Client: The target is a bacterial Holliday junction resolvase: MGLKSRNKGKTGEREIALIVSDLTGWTVRRKVRQLDGESDLEGVPGWCIEVKRHATATRGEVSDWWLQATMQATSEKALPVLFYRKDRDEWRAVWALGQQLGVNTAENWLRYEWAIEGSIAAWAAVAREIANLKEAA

The starting minibinder is: MEALKKYLAGEITADQLEEQVADSNLPPEFLDEFFRAMNRLNIQGSADPNIPGNVGEKEFKKLIAEVLKKAEAQ

Structure prediction before any mutation:
């Protein structure tokens, strides 16, 4: 991985942090000096965030990134979300349907075939609703 | 605060600034304001039209100066 790839990753993380901060009102930032298996970002309670900014994003690549995101989230005892963007395209968000609904589907929630893919705005609405429900409880 | 002054003086890079502030024990209100500015930086130095609010480094320096000014007024 060259310098351009590393800079593209940092830029992607800042882009997601900016977008999510604007959508939620939370202060989201890059997690500097993260350990292996840790979230890429801080400031989104209960979520483990993986950010991938690459030239390509084939179905196989996204599936592999999702597996990485779910493994990291399990280690952090948090909900997984993957944000990915390929060159000349928009950011996409991937998250688990079962965990979003509070349904116990533990064996299936790690599988990409059971994930939801949508916009960052759609995910942010889910994340805000989950946070609101926890506060009401 | 010293990291913000060093950055404006050209002594450290924006990446070093981010790292040094992340390691600090500065008040949360200051950190919130700083990272909201930090998130806006496009490391390639120009705004991305698909990311509203994104700025290049010239505008970013103005944002950092304003953060520092507010912190020193307190």
């Amino acid at each position: 991985m060259g310098l351009k790839s590393r800079n593209k990753g940092k830029t992607g993380e800042r882009e997601i942090a900016l977008i999510v901060s604007d959508l939620t009102g939370w202060t989201v930032r890059r997690k500097v000096r993260q350990l292996d298996g840790e979230s890429d970002l801080e400031g989104v309670p209960g979520w483990c965030i993986e950010v991938k900014r690459h030239a390509t994003a084939t179905r196989g690549e996204v599936s592999d990134w999702w597996l990485q995101a779910t493994m990291q989230a399990t280690s952090e005892k948090a909900l997984p979300v993957l944000f990915y963007r390929k060159d000349r395209d928009e950011w996409r968000a991937v998250w688990a349907l079962g965990q979003q609904l509070g349904v116990n589907t533990a064996e299936n929630w790690l599988r990409y075939e059971w994930a939801i893919e949508g916009s960052i705005a759609a995910w942010a609405a889910v994340a805000r609703e989950i946070a609101n429900l926890k506060e009401a409880a | 605060m010293e990291a913000l002054k060093k950055y404006l003086a050209g002594e450290i890079t924006a990446d070093q600034l981010e790292e040094q502030v992340a390691d600090s024990n500065l008040p949360p209100e200051f950190l919130d304001e700083f990272f909201r500015a930090m998130n806006r930086l496009n490391i390639q130095g120009s705004a991305d039209p698909n990311i509203p609010g994104n700025v290049g480094e010239k505008e970013f320096k103005k944002l950092i100066a304003e953060v520092l000014k507010k912190a020193e007024a307190q």

Consultant: The structures and outcomes here are all predictions, with no measured affinities behind them.

Client: The first step changes binder asparagine 39 to tryptophan and glycine 53 to valine. What happens?

Consultant: The variant is a far poorer predicted binder. In the starting design, Asn39 in helix 3 rests against target Ala17 and Leu18 and hydrogen-bonds to the Val28 backbone, while loop residue Gly53 grazes Leu18. The variant cannot be placed reliably, so the start remains our reference, the design to beat.

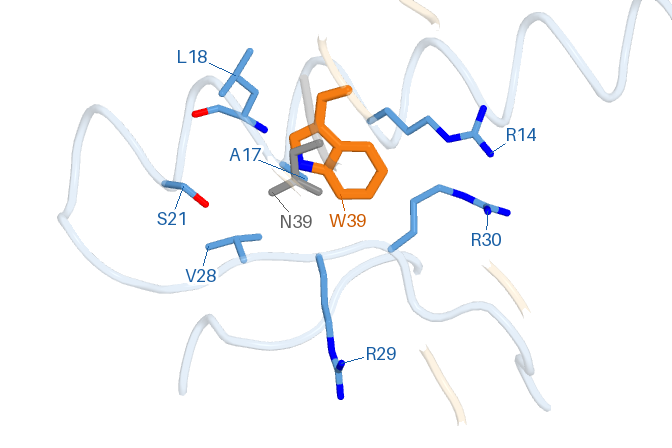
Asparagine 39 to tryptophan, with the old side chain gray, the new one orange and target residues, including Ala17, Leu18 and Val28, blue. Here and below, any dashes link polar atoms that lie close in one sampled model; only those that persist from model to model count as bonds in the text.

Client: What about asparagine 39 to tryptophan with aspartate 48 to glutamate?

Consultant: Predicted affinity falls sharply. The binder's loop residue Asp48 originally forms a salt bridge with target Arg85, close to the like-charged Glu15; the variant has no dependable pose. Tryptophan may be too bulky for the site of Asn39, though neither step tests it alone.

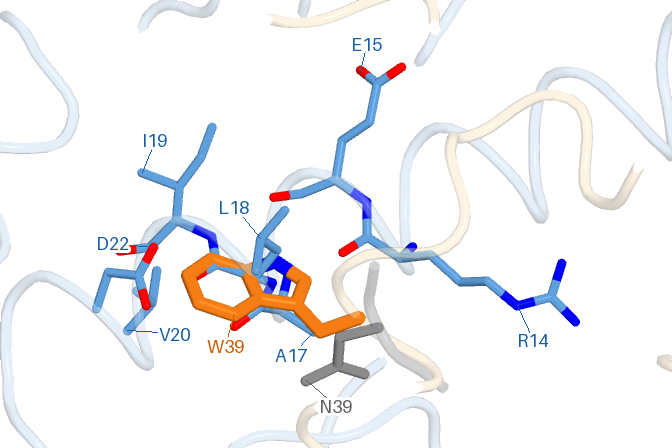
Asparagine 39 to tryptophan, laid onto the reference pose near target Ala17 and Leu18.

Client: And aspartate 15 to tyrosine with alanine 71 to valine?

Consultant: The calculation strongly disfavors the pair. Binder Asp15 in helix 2 makes salt bridges to target Lys10 and Arg14, which neutral tyrosine cannot do. Ala71 in helix 4 has no lasting target contact. The variant's placement is too uncertain to describe.

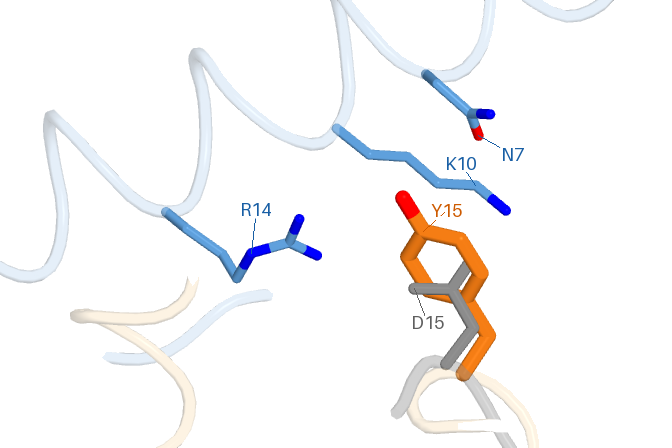
Aspartate 15 to tyrosine beside target Asn7, Lys10 and Arg14.

Client: What does aspartate 15 to tyrosine do alone?

Consultant: It gives a predicted loss, though a smaller one. Again no trustworthy pose emerges, but the likely cost is the removal of a negative charge from beside target Lys10 and Arg14.

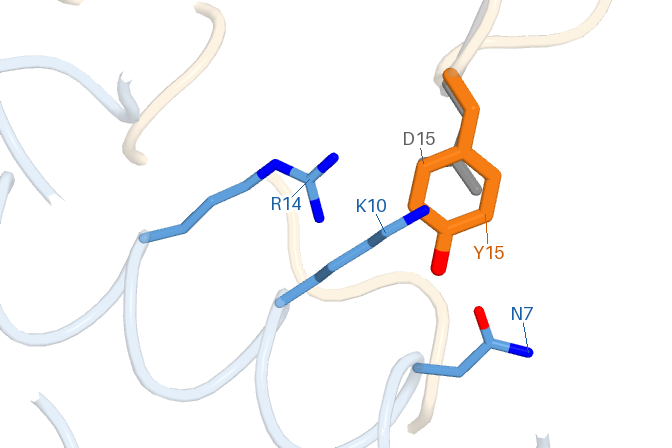
Aspartate 15 to tyrosine, with target Asn7, Lys10 and Arg14 drawn.

Client: How about glutamate 18 to serine with aspartate 48 to histidine?

Consultant: That design is far inferior by the score. Binder Glu18 in helix 2 pairs with target Arg14 and Arg30 and lies against Val32, while binder Asp48 pairs with Arg85. Both negative charges go at once, and the resulting pose is unreliable, so their shares cannot be separated.

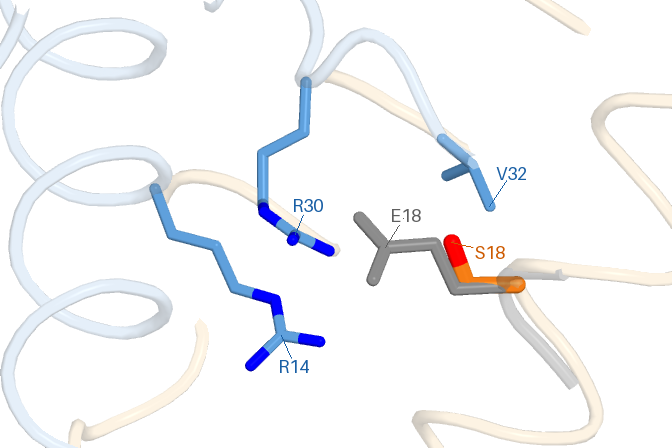
Glutamate 18 to serine, laid onto the reference pose beside target Arg14, Arg30 and Val32.

Client: What follows from changing leucine 41 to valine?

Consultant: This is a better predicted binder, and it becomes the reference. Either side chain at this loop position only brushes target Arg14. Elsewhere, binder Gln44 gains contact with target Asn7, and binder Ile51 loses contact with Ile19. The smaller, branched valine may settle the loop differently, but its own contacts do not explain the gain.

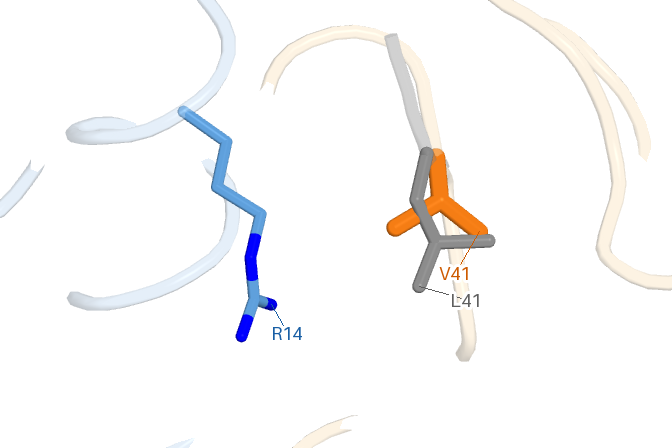
Leucine 41 to valine next to target Arg14.

Client: With Val41 in place, what about glutamate 18 to leucine?

Consultant: The predicted loss is large, and the binder can no longer be positioned with confidence. Leucine could in principle cover target Val32, but it cannot form salt bridges with Arg14 and Arg30. This lone substitution suggests that the carboxylate matters.

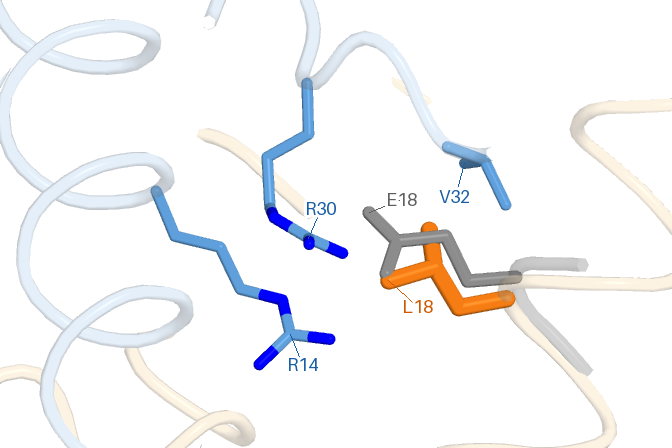
Glutamate 18 to leucine, overlaid on the reference pose near target Arg14, Arg30 and Val32.

Client: And glutamine 44 to aspartate?

Consultant: The calculation disfavors it. This loop residue trades its contact with target Asn7 for a hydrogen bond to Thr11, and binder Val41 settles against Arg14. Perhaps the shorter side chain gives up more at Asn7 than the new contacts return.

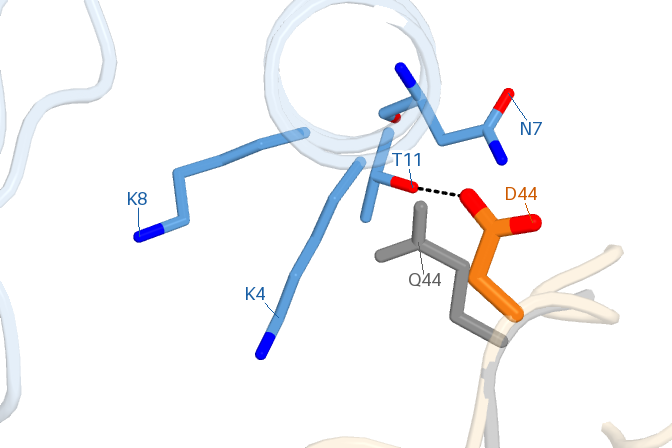
Glutamine 44 to aspartate among target Lys4, Asn7, Lys8 and Thr11.

Client: How do proline 27 to aspartate and asparagine 54 to glutamine fare together?

Consultant: Predicted affinity rises, and both loop substitutions join the reference. Binder Asn54 only skims target Leu18, whereas the longer Gln54 hydrogen-bonds to Glu15. Position 27 makes no persistent target contact in either form. The new bond is a plausible cause, but neither substitution is tested separately.

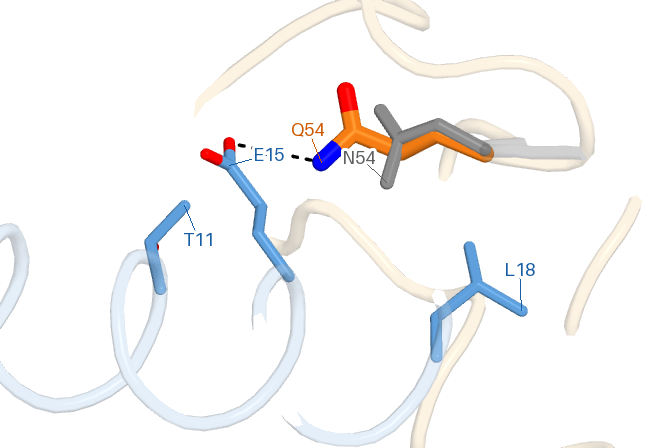
Asparagine 54 to glutamine near target Thr11, Glu15 and Leu18.

Client: What about glutamine 44 to glutamate with valine 67 to isoleucine?

Consultant: Predicted affinity is about unchanged, so neither is kept. Binder Glu44 preserves the contact with target Asn7 and adds a hydrogen bond to the Lys8 backbone, while position 67 in helix 4 stays out of the interface. An extra hydrogen bond need not bring a net gain.

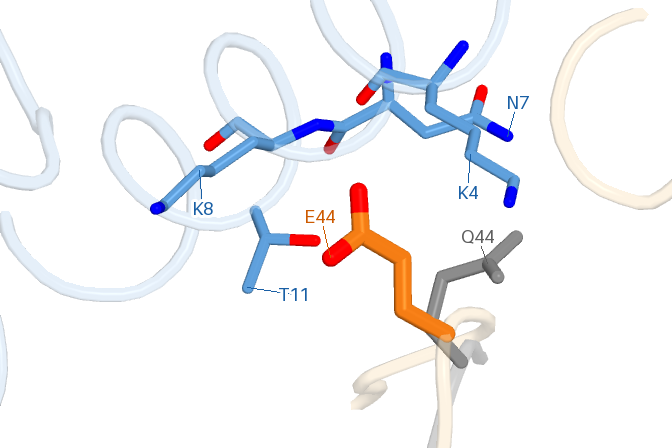
Glutamine 44 to glutamate beside target Lys4, Asn7, Lys8 and Thr11.

Client: How does aspartate 15 to tyrosine behave on the present reference?

Consultant: It makes a poorer predicted binder. Tyr15 leans against target Asn7 in place of the salt bridges to Lys10 and Arg14, and binder Gln44 loses its own contact with Asn7. The ring's packing seems a poor exchange for charge pairing.

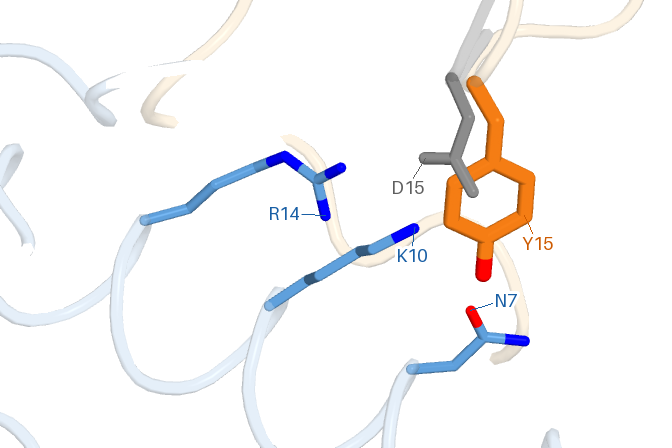
Aspartate 15 to tyrosine near target Asn7, Lys10 and Arg14.

Client: And aspartate 15 to glutamate with glutamate 18 to tryptophan?

Consultant: Predicted affinity drops steeply, with no reliable pose to inspect. Position 15 keeps its charge but grows longer, while position 18 swaps the acid that pairs with target Arg14 and Arg30 for a large neutral ring. The latter echoes the leucine result, though both substitutions may contribute.

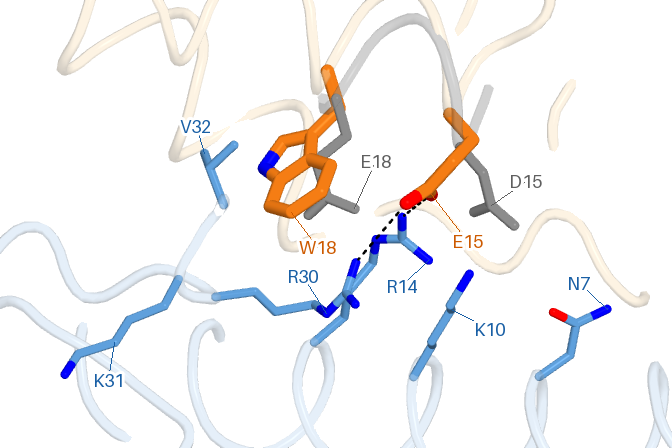
Aspartate 15 to glutamate and glutamate 18 to tryptophan, with target Lys10, Arg14, Arg30 and Val32.

Client: What if aspartate 15 to tyrosine comes with isoleucine 51 to leucine?

Consultant: By the score, the combination is far inferior. In the binder's loop, Leu51 keeps the contact with target Glu15 and adds Ile19, but Tyr15 again exchanges salt bridges for Asn7. Binder Arg40 loses its contact with Leu18 and binder Gln44 with Asn7, while Asp48 no longer sits near target Glu15. This hints at a broader shift of the interface.

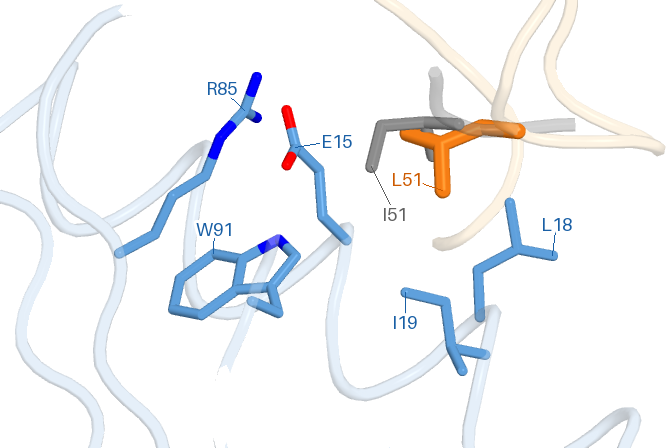
Isoleucine 51 to leucine near target Glu15, Leu18, Ile19, Arg85 and Trp91.

Client: What comes of arginine 36 to leucine with glutamine 44 to glutamate?

Consultant: The calculation favors this pair, and both are carried forward. Binder Arg36 in helix 3 only grazes target Ser21, Gly25, Trp26 and Thr27, whereas Leu36 nestles against Thr27. Glu44 again touches Asn7 and bonds to the Lys8 backbone, and binder Asp32 loses a hydrogen bond to Thr27. Leucine may suit the threonine's methyl group, and a more negative binder may suit this basic surface, but neither substitution is isolated.

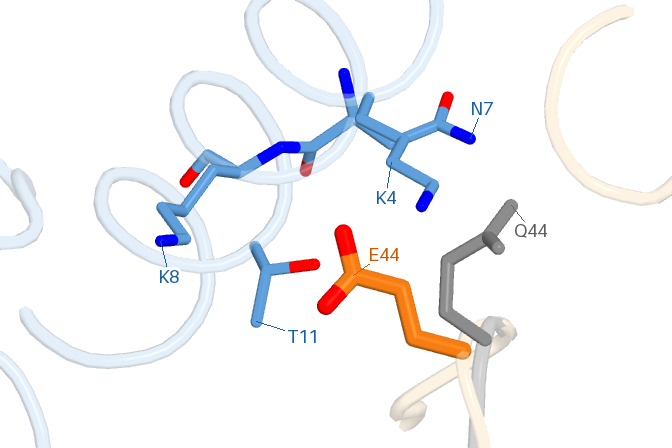
Glutamine 44 to glutamate, with target Lys4, Asn7, Lys8 and Thr11 drawn.

Client: How about glutamate 18 to glutamine with aspartate 48 to histidine?

Consultant: That brings a large predicted loss. Binder Gln18 still touches target Val32 and hydrogen-bonds to Arg14 and the Arg30 backbone, but the salt bridges are gone. His48 has no stable contact to replace the pairing with Arg85. Binder Ala22 and Arg40 also let go of Val32 and Leu18, respectively. Neutral hydrogen bonds apparently do not make up for the combined loss of charge.

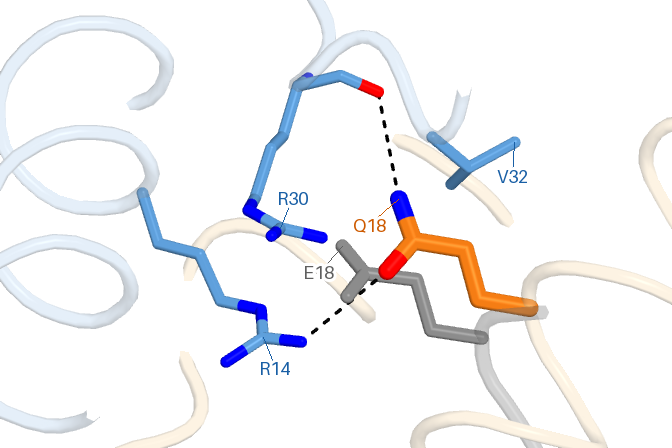
Glutamate 18 to glutamine beside target Arg14, Arg30 and Val32.

Client: And glutamate 18 to phenylalanine with aspartate 32 to lysine?

Consultant: The result is a much poorer predicted binder. Phe18 lies against target Arg30 and Val32 but forms no salt bridges. Binder position 32, in helix 3, touches Thr27 before and after. Losing the acid at 18 is the likelier cause, although the charge reversal at 32 may add to it.

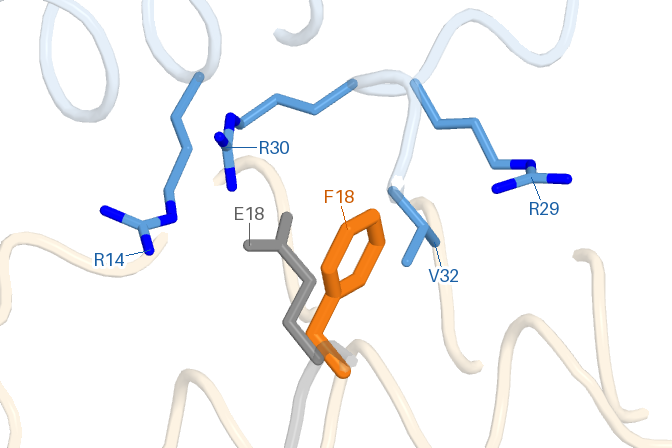
Glutamate 18 to phenylalanine among target Arg14, Arg29, Arg30 and Val32.

Client: What does aspartate 23 to lysine do?

Consultant: It comes out about level by the score, and the reference stands. In helix 2, a salt bridge to target Arg33 gives way to neighboring positive charges, while binder Asp32 regains its hydrogen bond to Thr27. That bond may compensate, or the salt bridge may contribute little.

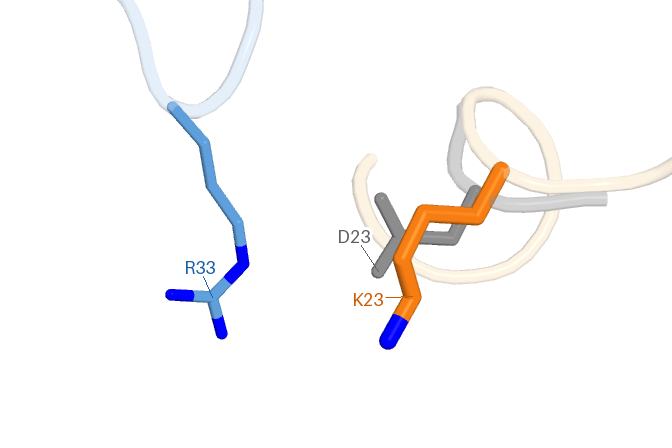
Aspartate 23 to lysine next to target Arg33.

Client: Which design is best overall?

Consultant: It combines leucine 41 to valine, proline 27 to aspartate, asparagine 54 to glutamine, arginine 36 to leucine and glutamine 44 to glutamate. It is a far better predicted binder than the start, with a confidently modelled interface.

Its sequence is: MEALKKYLAGEITADQLEEQVADSNLDPEFLDEFFLAMNRVNIEGSADPNIPGQVGEKEFKKLIAEVLKKAEAQ

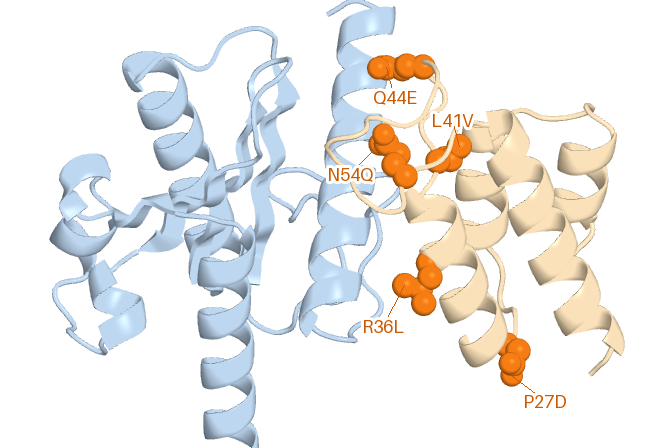
The final complex, with the target pale blue, the binder pale orange and side chains that differ from the start as orange spheres.

Client: So what does this target want from a binder?

Consultant: Above all, the predictions favor acids on helix 2: Asp15 facing target Lys10 and Arg14, and Glu18 facing Arg14 and Arg30. Binder Glu19 and Ala22 cover target Val32. On helix 3, Phe35 meets target Arg29, Arg40 meets Leu18, and the compact, polar Asn39 bonds to the Val28 backbone.

The predicted gains come with the smaller Val41 and, in paired substitutions, a nonpolar Leu36 against target Thr27, a Glu44 long enough to reach Asn7 and Lys8, and a Gln54 amide bonding to Glu15.

The calculations argue against neutral replacements for binder Glu18, tyrosine at 15 and aspartate at 44. They also suggest avoiding tryptophan at 39 and keeping Asp48 for target Arg85, though that evidence comes only from pairs. Salt bridges appear unequal in worth: the one from binder Asp23 to target Arg33 can be lost with little predicted effect.